Side-chain changes in a nanobody directed at a Nautiliaceae protein

The target is the dinitrogenase iron-molybdenum cofactor biosynthesis domain-containing protein from Nautiliaceae.

Target sequence, possibly a single domain: MKIAFPTNNKKTIAQHIGLSKGFLIVDTDTNEKIYLENPVMKEVQEKHIKLNGDCGEHGLGTGRVVPPMLKEAGVDAFVGREFGEGMLGNLEYVGIKTIVTDETDIDSFIKNFKI

Starting nanobody, numbered sequentially rather than by an antibody scheme: QVQLVESGGGSVQAGGSLRLSCAASGQTFSILAMGWFRQAPGKEREGVAALNTFPDRTYYADSVKGRFTVSLDNAKNTVYLQMNSLKPEDTALYYCAALAGFLPGTTTRRPRYYWGQGTQVTVSA

This is the structural model for those sequences.
């Protein structure tokens, strides 16, 4: 099972699931980890985009970019603090399960999830 | 591939109006999001107005709400920005951006970003 986490540091679950620096993908069967850079944040950096409200994020189509990328990587579930309506719908459409958690530490989440 | 062509920029006095157009053309596909960004000299580029498709929703920066209106002509793949009650603070280079996916004859699941070259808007006091 491949579980994805939005993360800014590869250790903790980022607050914003669509604007994290990247995504850590953990295979719970093999413990293999893959890191994918967030193409939205790459665009933000390359164009020097100020993120000071919802307009820039929605103008970049964040909820439209991330779900297909995770599906191509073989992700089965995506873990976050909260999911916006558009993001949730798009994840569901590509067949990725969403898991809401209060956990902040990725390794702690995985340990408890295996139980 | 998609090309974005902006038009409608220019110079106006404060309180005036301008209408920007951004036409998308090329081999494609679905437009998933289109929007306007602006960049003043020495500043970061910021979102001004955005339109997501499916569901259709519009978004505005707080500084332009009530003055600017974004709209889409689906038949022409063209987004418009109606700018009313213009202020000197609106002076910037205005960029059209689009998120587009699916190319005919290929299998691409990841959408891509496309940007126009920008159109200058200058608002004098």
């Amino acid at each position: 099972m491949k579980i994805a986490f939005p993360t800014n540091n590869k250790k903790t679950i980022a607050q914003h699931i669509g604007l994290s620096k990247g995504f850590l993908i953990v295979d719970t069967d093999t413990n293999e980890k893959i890191y994918l850079e967030n193409p939205v944040m790459k665009e933000v950096q390359e164009k020097h985009i100020k993120l000071n409200g919802d307009c820039g994020e929605h103008g970049l189509g964040t909820g439209r970019v991330v779900p297909p990328m995770l599906k191509e990587a073989g992700v089965d579930a995506f873990v976050g603090r909260e999911f916006g309506e558009g993001m949730l719908g798009n994840l569901e459409y590509v067949g990725i399960k969403t898991i809401v958690t209060d956990e902040t530490d990725i390794d702690s989440f995985i340990k408890n999830f295996k139980i | 591939q998609v090309q974005l062509v902006e038009s409608g920029g220019g110079s106006v006095q404060a309180g005036g109006s301008l209408r920007l157009s951004c036409a998308a053309s090329g081999q494609t596909f679905s437009i998933l999001a289109m929007g306007w960004f602006r960049q003043a000299p020495g500043k970061e580029r910021e979102g001004v107005a955005a339109l997501n498709t499916f569901p259709d929703r519009t978004y505005y920066a707080d500084s332009v709400k009530g003055r600017f209106t974004v709209s889409l002509d689906n038949a022409k793949n063209t987004v418009y920005l109606q700018m009313n009650s213009l202020k000197p603070e609106d002076t910037a280079l205005y960029y059209c951006a689009a998120l587009a996916g699916f190319l005919p004859g290929t299998t691409t699941r990841r959408p891509r970003y496309y940007w126009g070259q920008g159109t200058q808007v200058t608002v004098s006091a």

All structures and effects on binding described here are computed predictions, and none has been measured in a laboratory.

The first trial changes Leu99 to Phe and Tyr113 to Asp in the binder's CDR3, and comes out far behind the starting design, the initial reference, in the prediction. Leu99 originally rests against target Gly61, Arg64 and Val65, while Tyr113 lies against target Glu43 and Leu60 and hydrogen-bonds to the Leu60 backbone. The variant cannot be placed reliably. Phenylalanine may crowd its site and aspartate may repel Glu43, but this trial cannot separate the two.

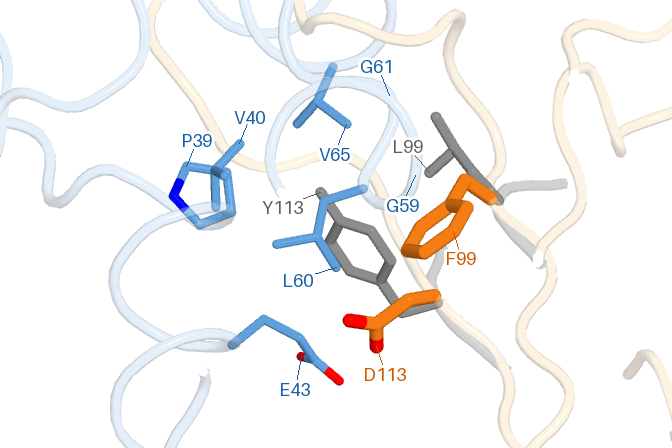
Leu99 to Phe and Tyr113 to Asp, overlaid on the reference pose near target Glu43, Leu60 and Val65, with old side chains gray, new ones orange and target residues blue. In every panel, a dashed line is a polar contact in that particular model; the text goes by what most predictions agree on, which may be fewer bonds.

With Asn52 to His in CDR2 and Arg109 to Val in CDR3, the nanobody is less likely to bind, by the model. Asn52 only grazes target His58 and Arg64, and Arg109 leans on target Glu72. No dependable pose emerges, perhaps because a favorable charge is removed or because histidine fits poorly.

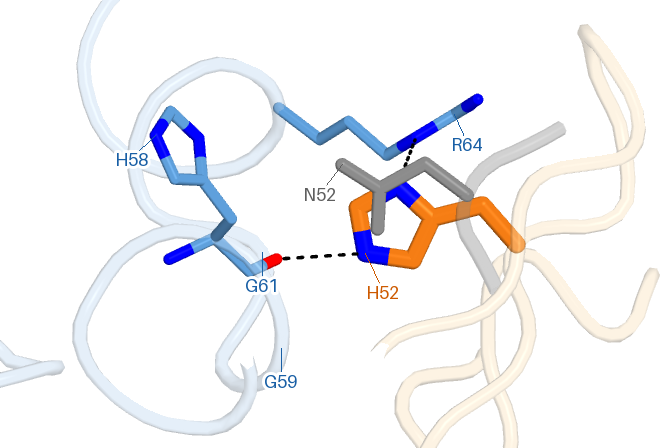
Asn52 to His, near target His58 and Arg64.

Combining Thr53 to Asn in CDR2 with Tyr113 to Asp puts the design far behind in the prediction. In the reference, Thr53 hydrogen-bonds to target Arg64 through its backbone, which asparagine could in principle also do. The variant has no trustworthy pose, but the missing tyrosine ring seems the likelier cause.

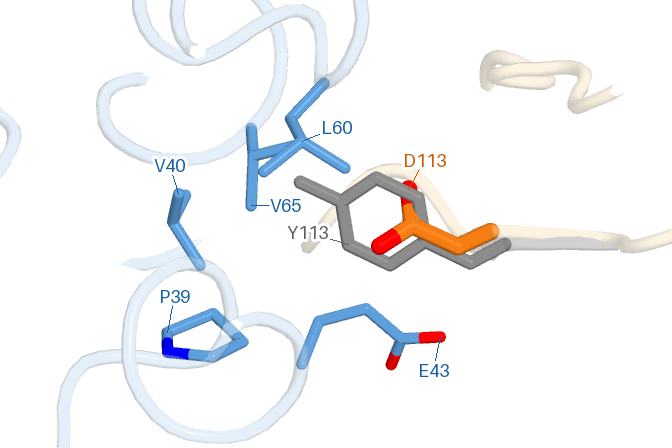
Tyr113 to Asp, overlaid on the reference pose near target Glu43 and Leu60.

The next trial, Leu99 to Tyr with Tyr113 to Gly, is much less likely to bind, by the model, and its placement is again uncertain. Glycine leaves no side chain to cover target Glu43 and Leu60, while tyrosine may be too large beside target Gly61 and Val65. Evidently a large setback here does not require an added negative charge.

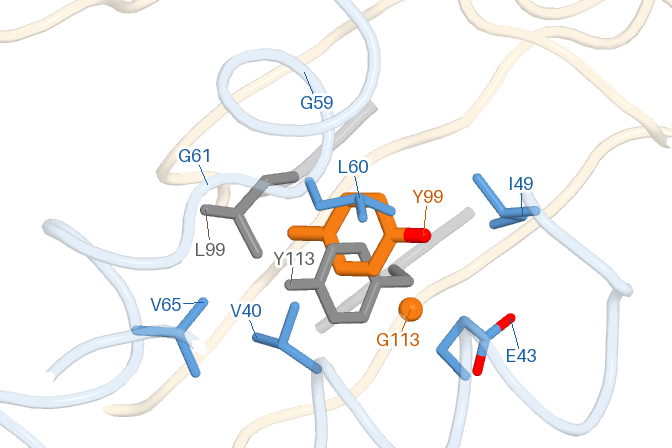
Leu99 to Tyr and Tyr113 to Gly, near target Glu43, Leu60, Gly61 and Val65.

Changing Leu32 to Glu in CDR1 and Tyr113 to Arg leaves the variant behind in the prediction. Leu32 formerly lay against target Arg64, but the nanobody now docks differently. Glu32 forms a salt bridge with target Lys97, and Arg113 touches target Ile115 and hydrogen-bonds to the backbone of target Lys114. The move suggests that the original site accommodates this charged pair poorly.

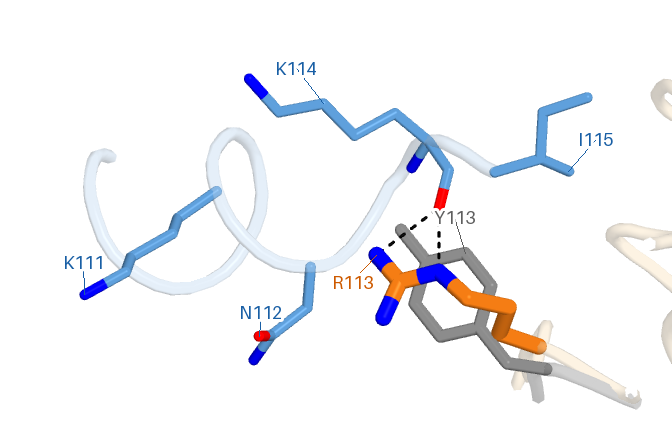
Tyr113 to Arg, with the earlier binder overlaid on the new pose near target Lys114 and Ile115.

Asn52 to Arg together with Thr53 to Asp falls far behind in the prediction. Both original residues sit by target Arg64, and the variant yields no reliable complex. A long cation at binder position 52 might crowd or repel that arginine, or aspartate might disturb the loop backbone that bonds to it.

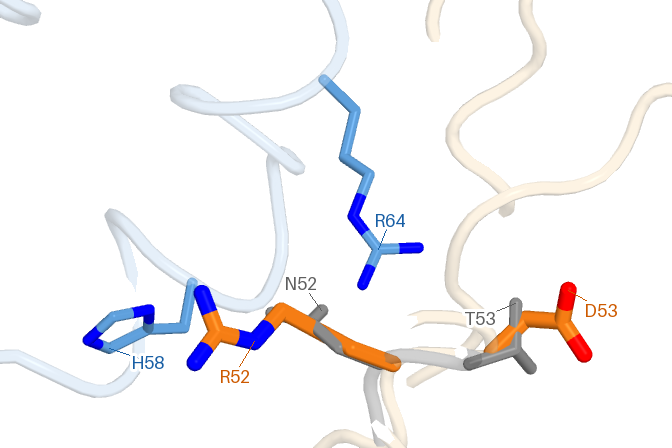
Asn52 to Arg and Thr53 to Asp, overlaid on the reference pose near target His58 and Arg64.

Arg110 to Lys, in CDR3, comes out about level in the prediction and is not kept. The arginine only brushes target Glu72, and the lysine makes no consistent contact, so there appears to be little at stake.

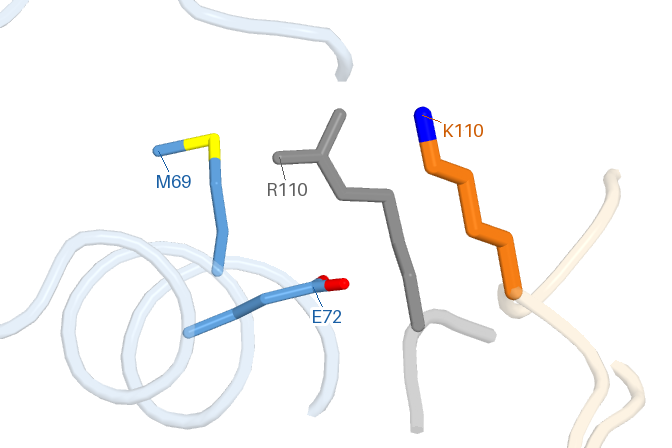
Arg110 to Lys, near target Met69 and Glu72.

The single mutation Arg57 to Asn, in CDR2, makes binding far less likely, by the model. Arg57 forms a salt bridge with target Glu85, which the shorter, neutral asparagine cannot reproduce, and the variant has no convincing pose. Since nothing else changes, this charge pair probably anchors the loop.

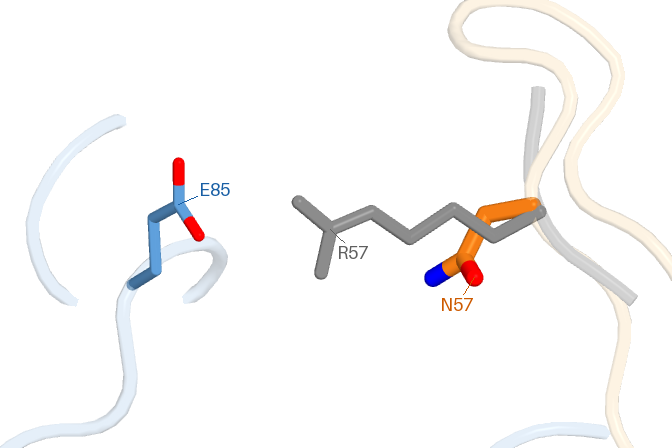
Arg57 to Asn, overlaid on the reference pose near target Glu85.

Tyr59 to His, also in CDR2, leaves predicted binding about the same and is not adopted. Either ring rests against target His58, which may explain the tolerance. Binder Phe54 gains contact with target Arg64, without evident benefit.

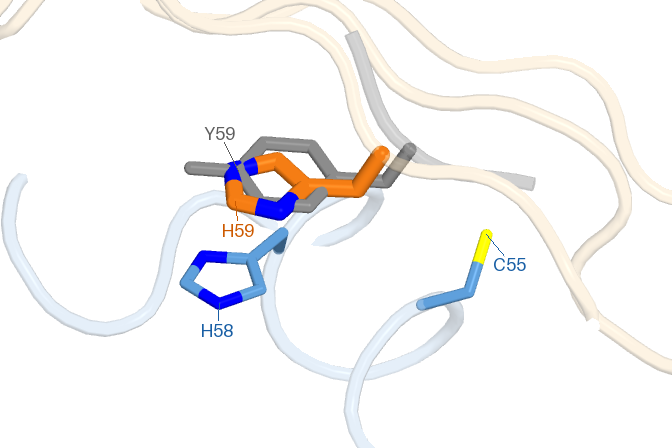
Tyr59 to His, near target Cys55 and His58.

Tried alone, Tyr113 to Asp comes out far behind in the prediction. No reliable pose remains, so this mutation is enough to produce a setback like those of the pairs containing it. Aspartate probably cannot cover target Leu60 or reach its backbone as tyrosine does, and it would bring a negative charge toward target Glu43.

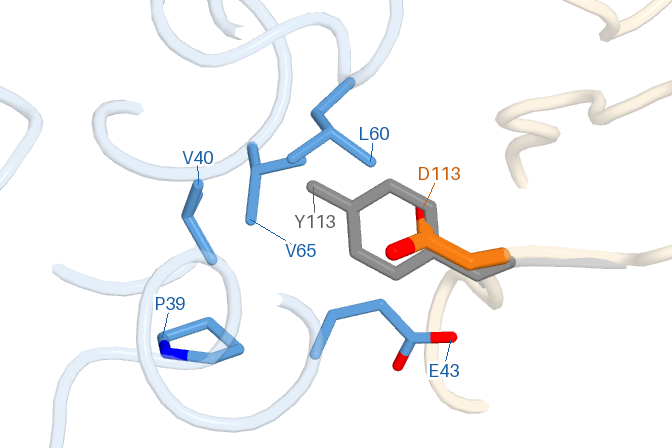
Tyr113 to Asp, overlaid on the reference pose among target Pro39, Val40, Glu43, Leu60 and Val65.

With Tyr59 to Leu, the nanobody is about as likely to bind, by the model, and the starting design remains the reference. Leucine keeps the contact with target His58 and adds target Asp54, while binder Phe54 again settles against target Arg64. An aromatic ring thus seems dispensable at position 59.

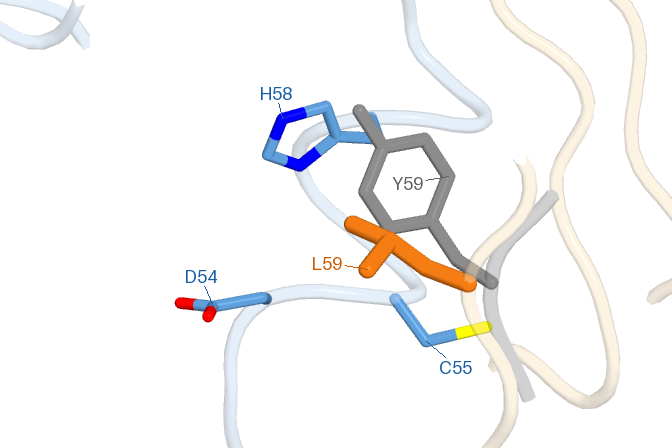
Tyr59 to Leu, near target Asp54 and His58.

Phe54 to Arg, in CDR2, comes out ahead in the prediction and becomes the reference. Phe54 made a backbone hydrogen bond to target Arg64, whereas the new arginine puts its positive charge close to that same residue. Like charges ordinarily repel, so the contacts do not explain the gain.

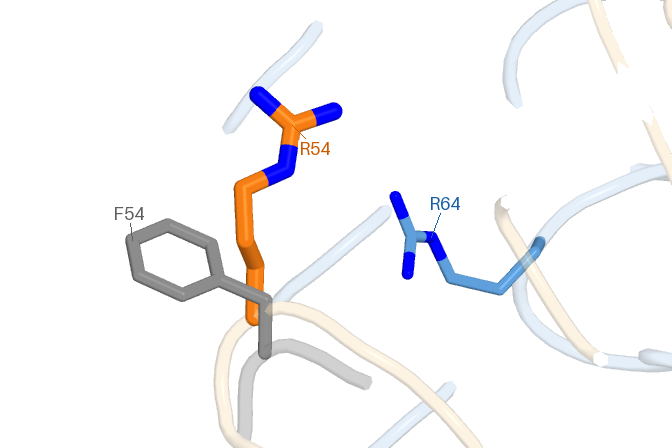
Phe54 to Arg, near target Arg64.

Arg110 to Phe roughly ties with this new reference in the prediction and is set aside. In the reference, Arg110 now touches target Met69 and forms a salt bridge with target Glu72, while phenylalanine simply rests on Glu72. Binder Arg54 gains packing against target Arg64, but binder Phe37 loses target Ile49 and Gly56, and binder Pro111 loses target Pro68. The salt bridge appears to be expendable.

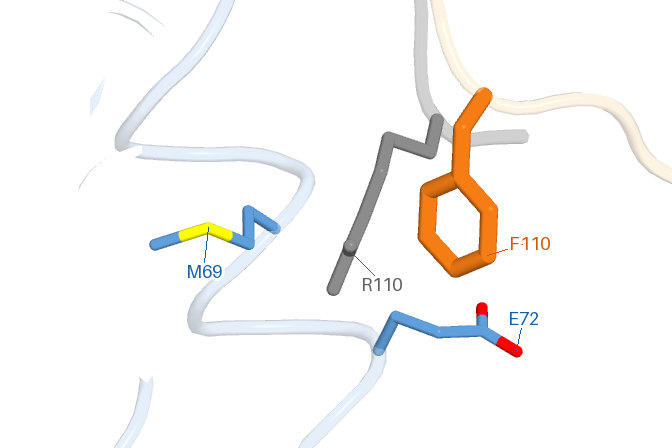
Arg110 to Phe, near target Met69 and Glu72.

Pairing Leu32 to Trp with Leu99 to Val makes binding more likely, by the model, and both mutations join the reference. Where Leu32 met only target Arg64, tryptophan also spans Val65 and Pro68. Valine keeps target Val65 but gives up Gly61 and Arg64. Elsewhere, binder Arg54 gains packing against target Arg64, binder Pro111 trades target Pro68 for Val65, and binder Arg110 loses its contacts with target Met69 and Glu72. The broad indole may cover this largely nonpolar patch better while valine makes room, although neither mutation is tested alone.

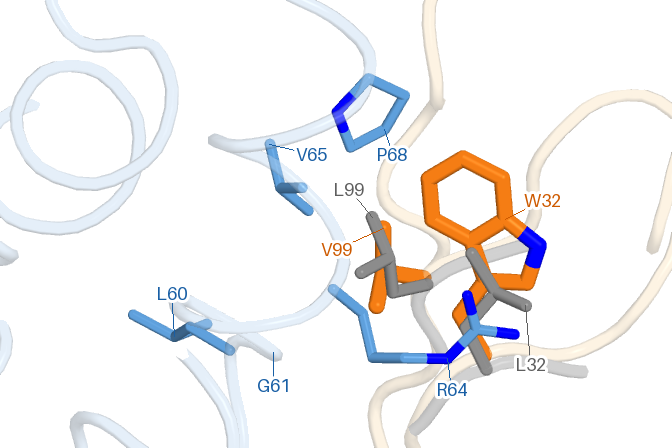
Leu32 to Trp and Leu99 to Val, near target Arg64, Val65 and Pro68.

Pro55 to Val with Tyr59 to Glu, both in CDR2, comes out behind in the prediction and is dropped. Pro55 scarcely reached target Gly86, whereas valine meets target Tyr93. Tyr59 lay against target Cys55 and His58; glutamate keeps Cys55 and forms a salt bridge with target Arg64. The pose shifts, giving binder Ala33, Glu46 and Ala50 new contacts but pulling Trp32 off target Arg64 and Phe37 off target Gly56 and Gly59. The lost packing may outweigh the new salt bridge, and removing proline may loosen the loop.

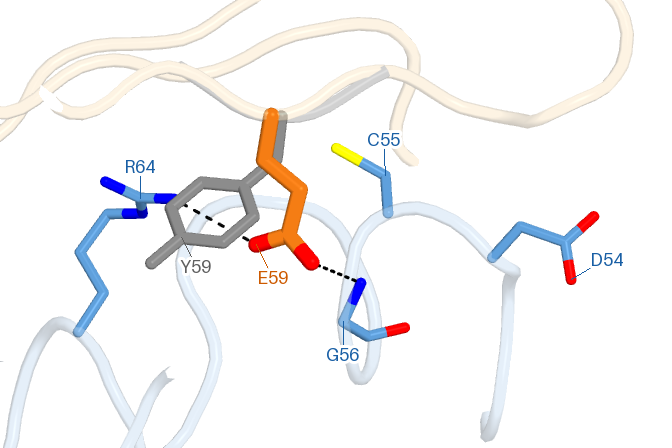
Tyr59 to Glu, with the earlier binder overlaid on the new pose near target Cys55 and Arg64.

After Ala50 to Gln and Arg54 to Gln in CDR2, the design is much less likely to bind, by the model, and the reference stands. There, Ala50 sits against target His58, and Arg54 lies along target Arg64 and Tyr93 while hydrogen-bonding to target Asn90. The variant cannot be positioned with confidence. Glutamine could be too bulky at position 50, a poor substitute for the longer arginine at 54, or both.

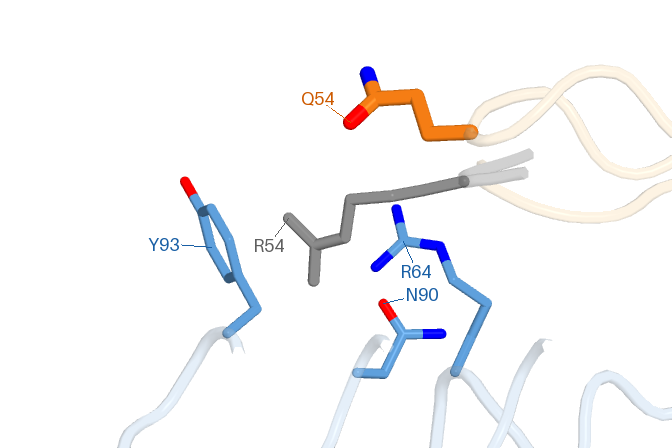
Arg54 to Gln, overlaid on the reference pose near target Arg64, Asn90 and Tyr93.

Ala100 to Arg with Leu103 to Gly, in CDR3, moves ahead in the prediction, and both are kept. Neither original residue holds a steady contact with the target; Arg100 makes none either, and Gly103 only skims target Glu72. However, binder Phe102 now lies against target Pro68 and Met69, and binder Arg109 forms a salt bridge with Glu72, while binder Val99 leaves target Val65. The benefit is plausibly indirect, with one or both mutations reshaping the loop.

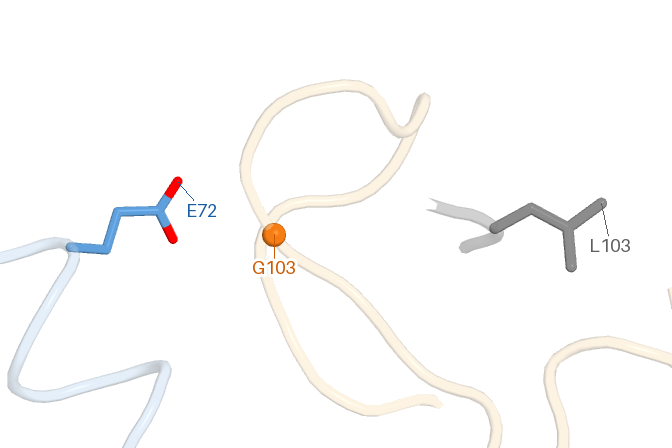
Leu103 to Gly, with the earlier binder overlaid on the new pose near target Glu72.

This design is the best overall, with a confidently modelled interface, and it comes out far ahead of the start in the prediction. It carries Leu32 to Trp, Phe54 to Arg, Leu99 to Val, Ala100 to Arg and Leu103 to Gly.

Final sequence: QVQLVESGGGSVQAGGSLRLSCAASGQTFSIWAMGWFRQAPGKEREGVAALNTRPDRTYYADSVKGRFTVSLDNAKNTVYLQMNSLKPEDTALYYCAAVRGFGPGTTTRRPRYYWGQGTQVTVSA

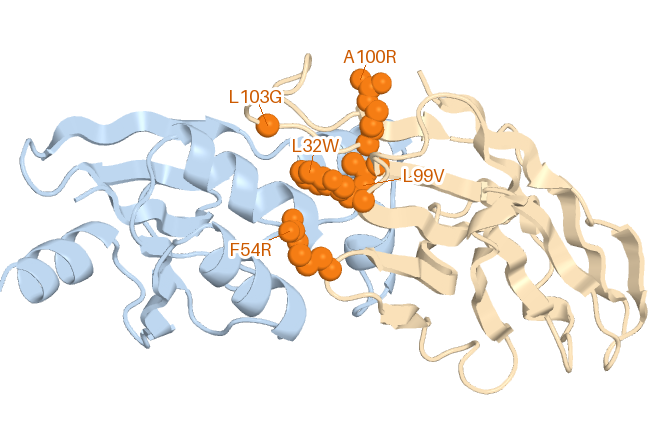
The whole final complex, with the target pale blue, the binder pale orange and side chains that differ from the start as orange spheres.

The predictions most clearly favor a binder that keeps Tyr113 against target Glu43 and Leu60, and Arg57 paired with target Glu85. They prefer arginine to phenylalanine at binder position 54, beside target Arg64, Asn90 and Tyr93. On the evidence of paired mutations, they also favor aromatic cover of target Val65, Pro68 and Met69 by Trp32 and Phe102, a compact residue at 99, and a CDR3 that presents Arg109 to target Glu72. The nanobody framework, never mutated, supplies further modelled contacts: Phe37 and Trp115 cover target Ile49 and Leu60, and Arg45 pairs its backbone with those of target His48 and Lys50.

Binder position 59 tolerates histidine or leucine, and position 110 lysine or phenylalanine. The predictions disfavor aspartate at 113 and asparagine at 57. Less certainly, because these changes come only in pairs, they disfavor glycine or arginine at 113, aromatic rings at 99, larger residues at 50 and 52, and acidic residues at 32, 53 or 59, even with the target's positively charged Arg64 nearby.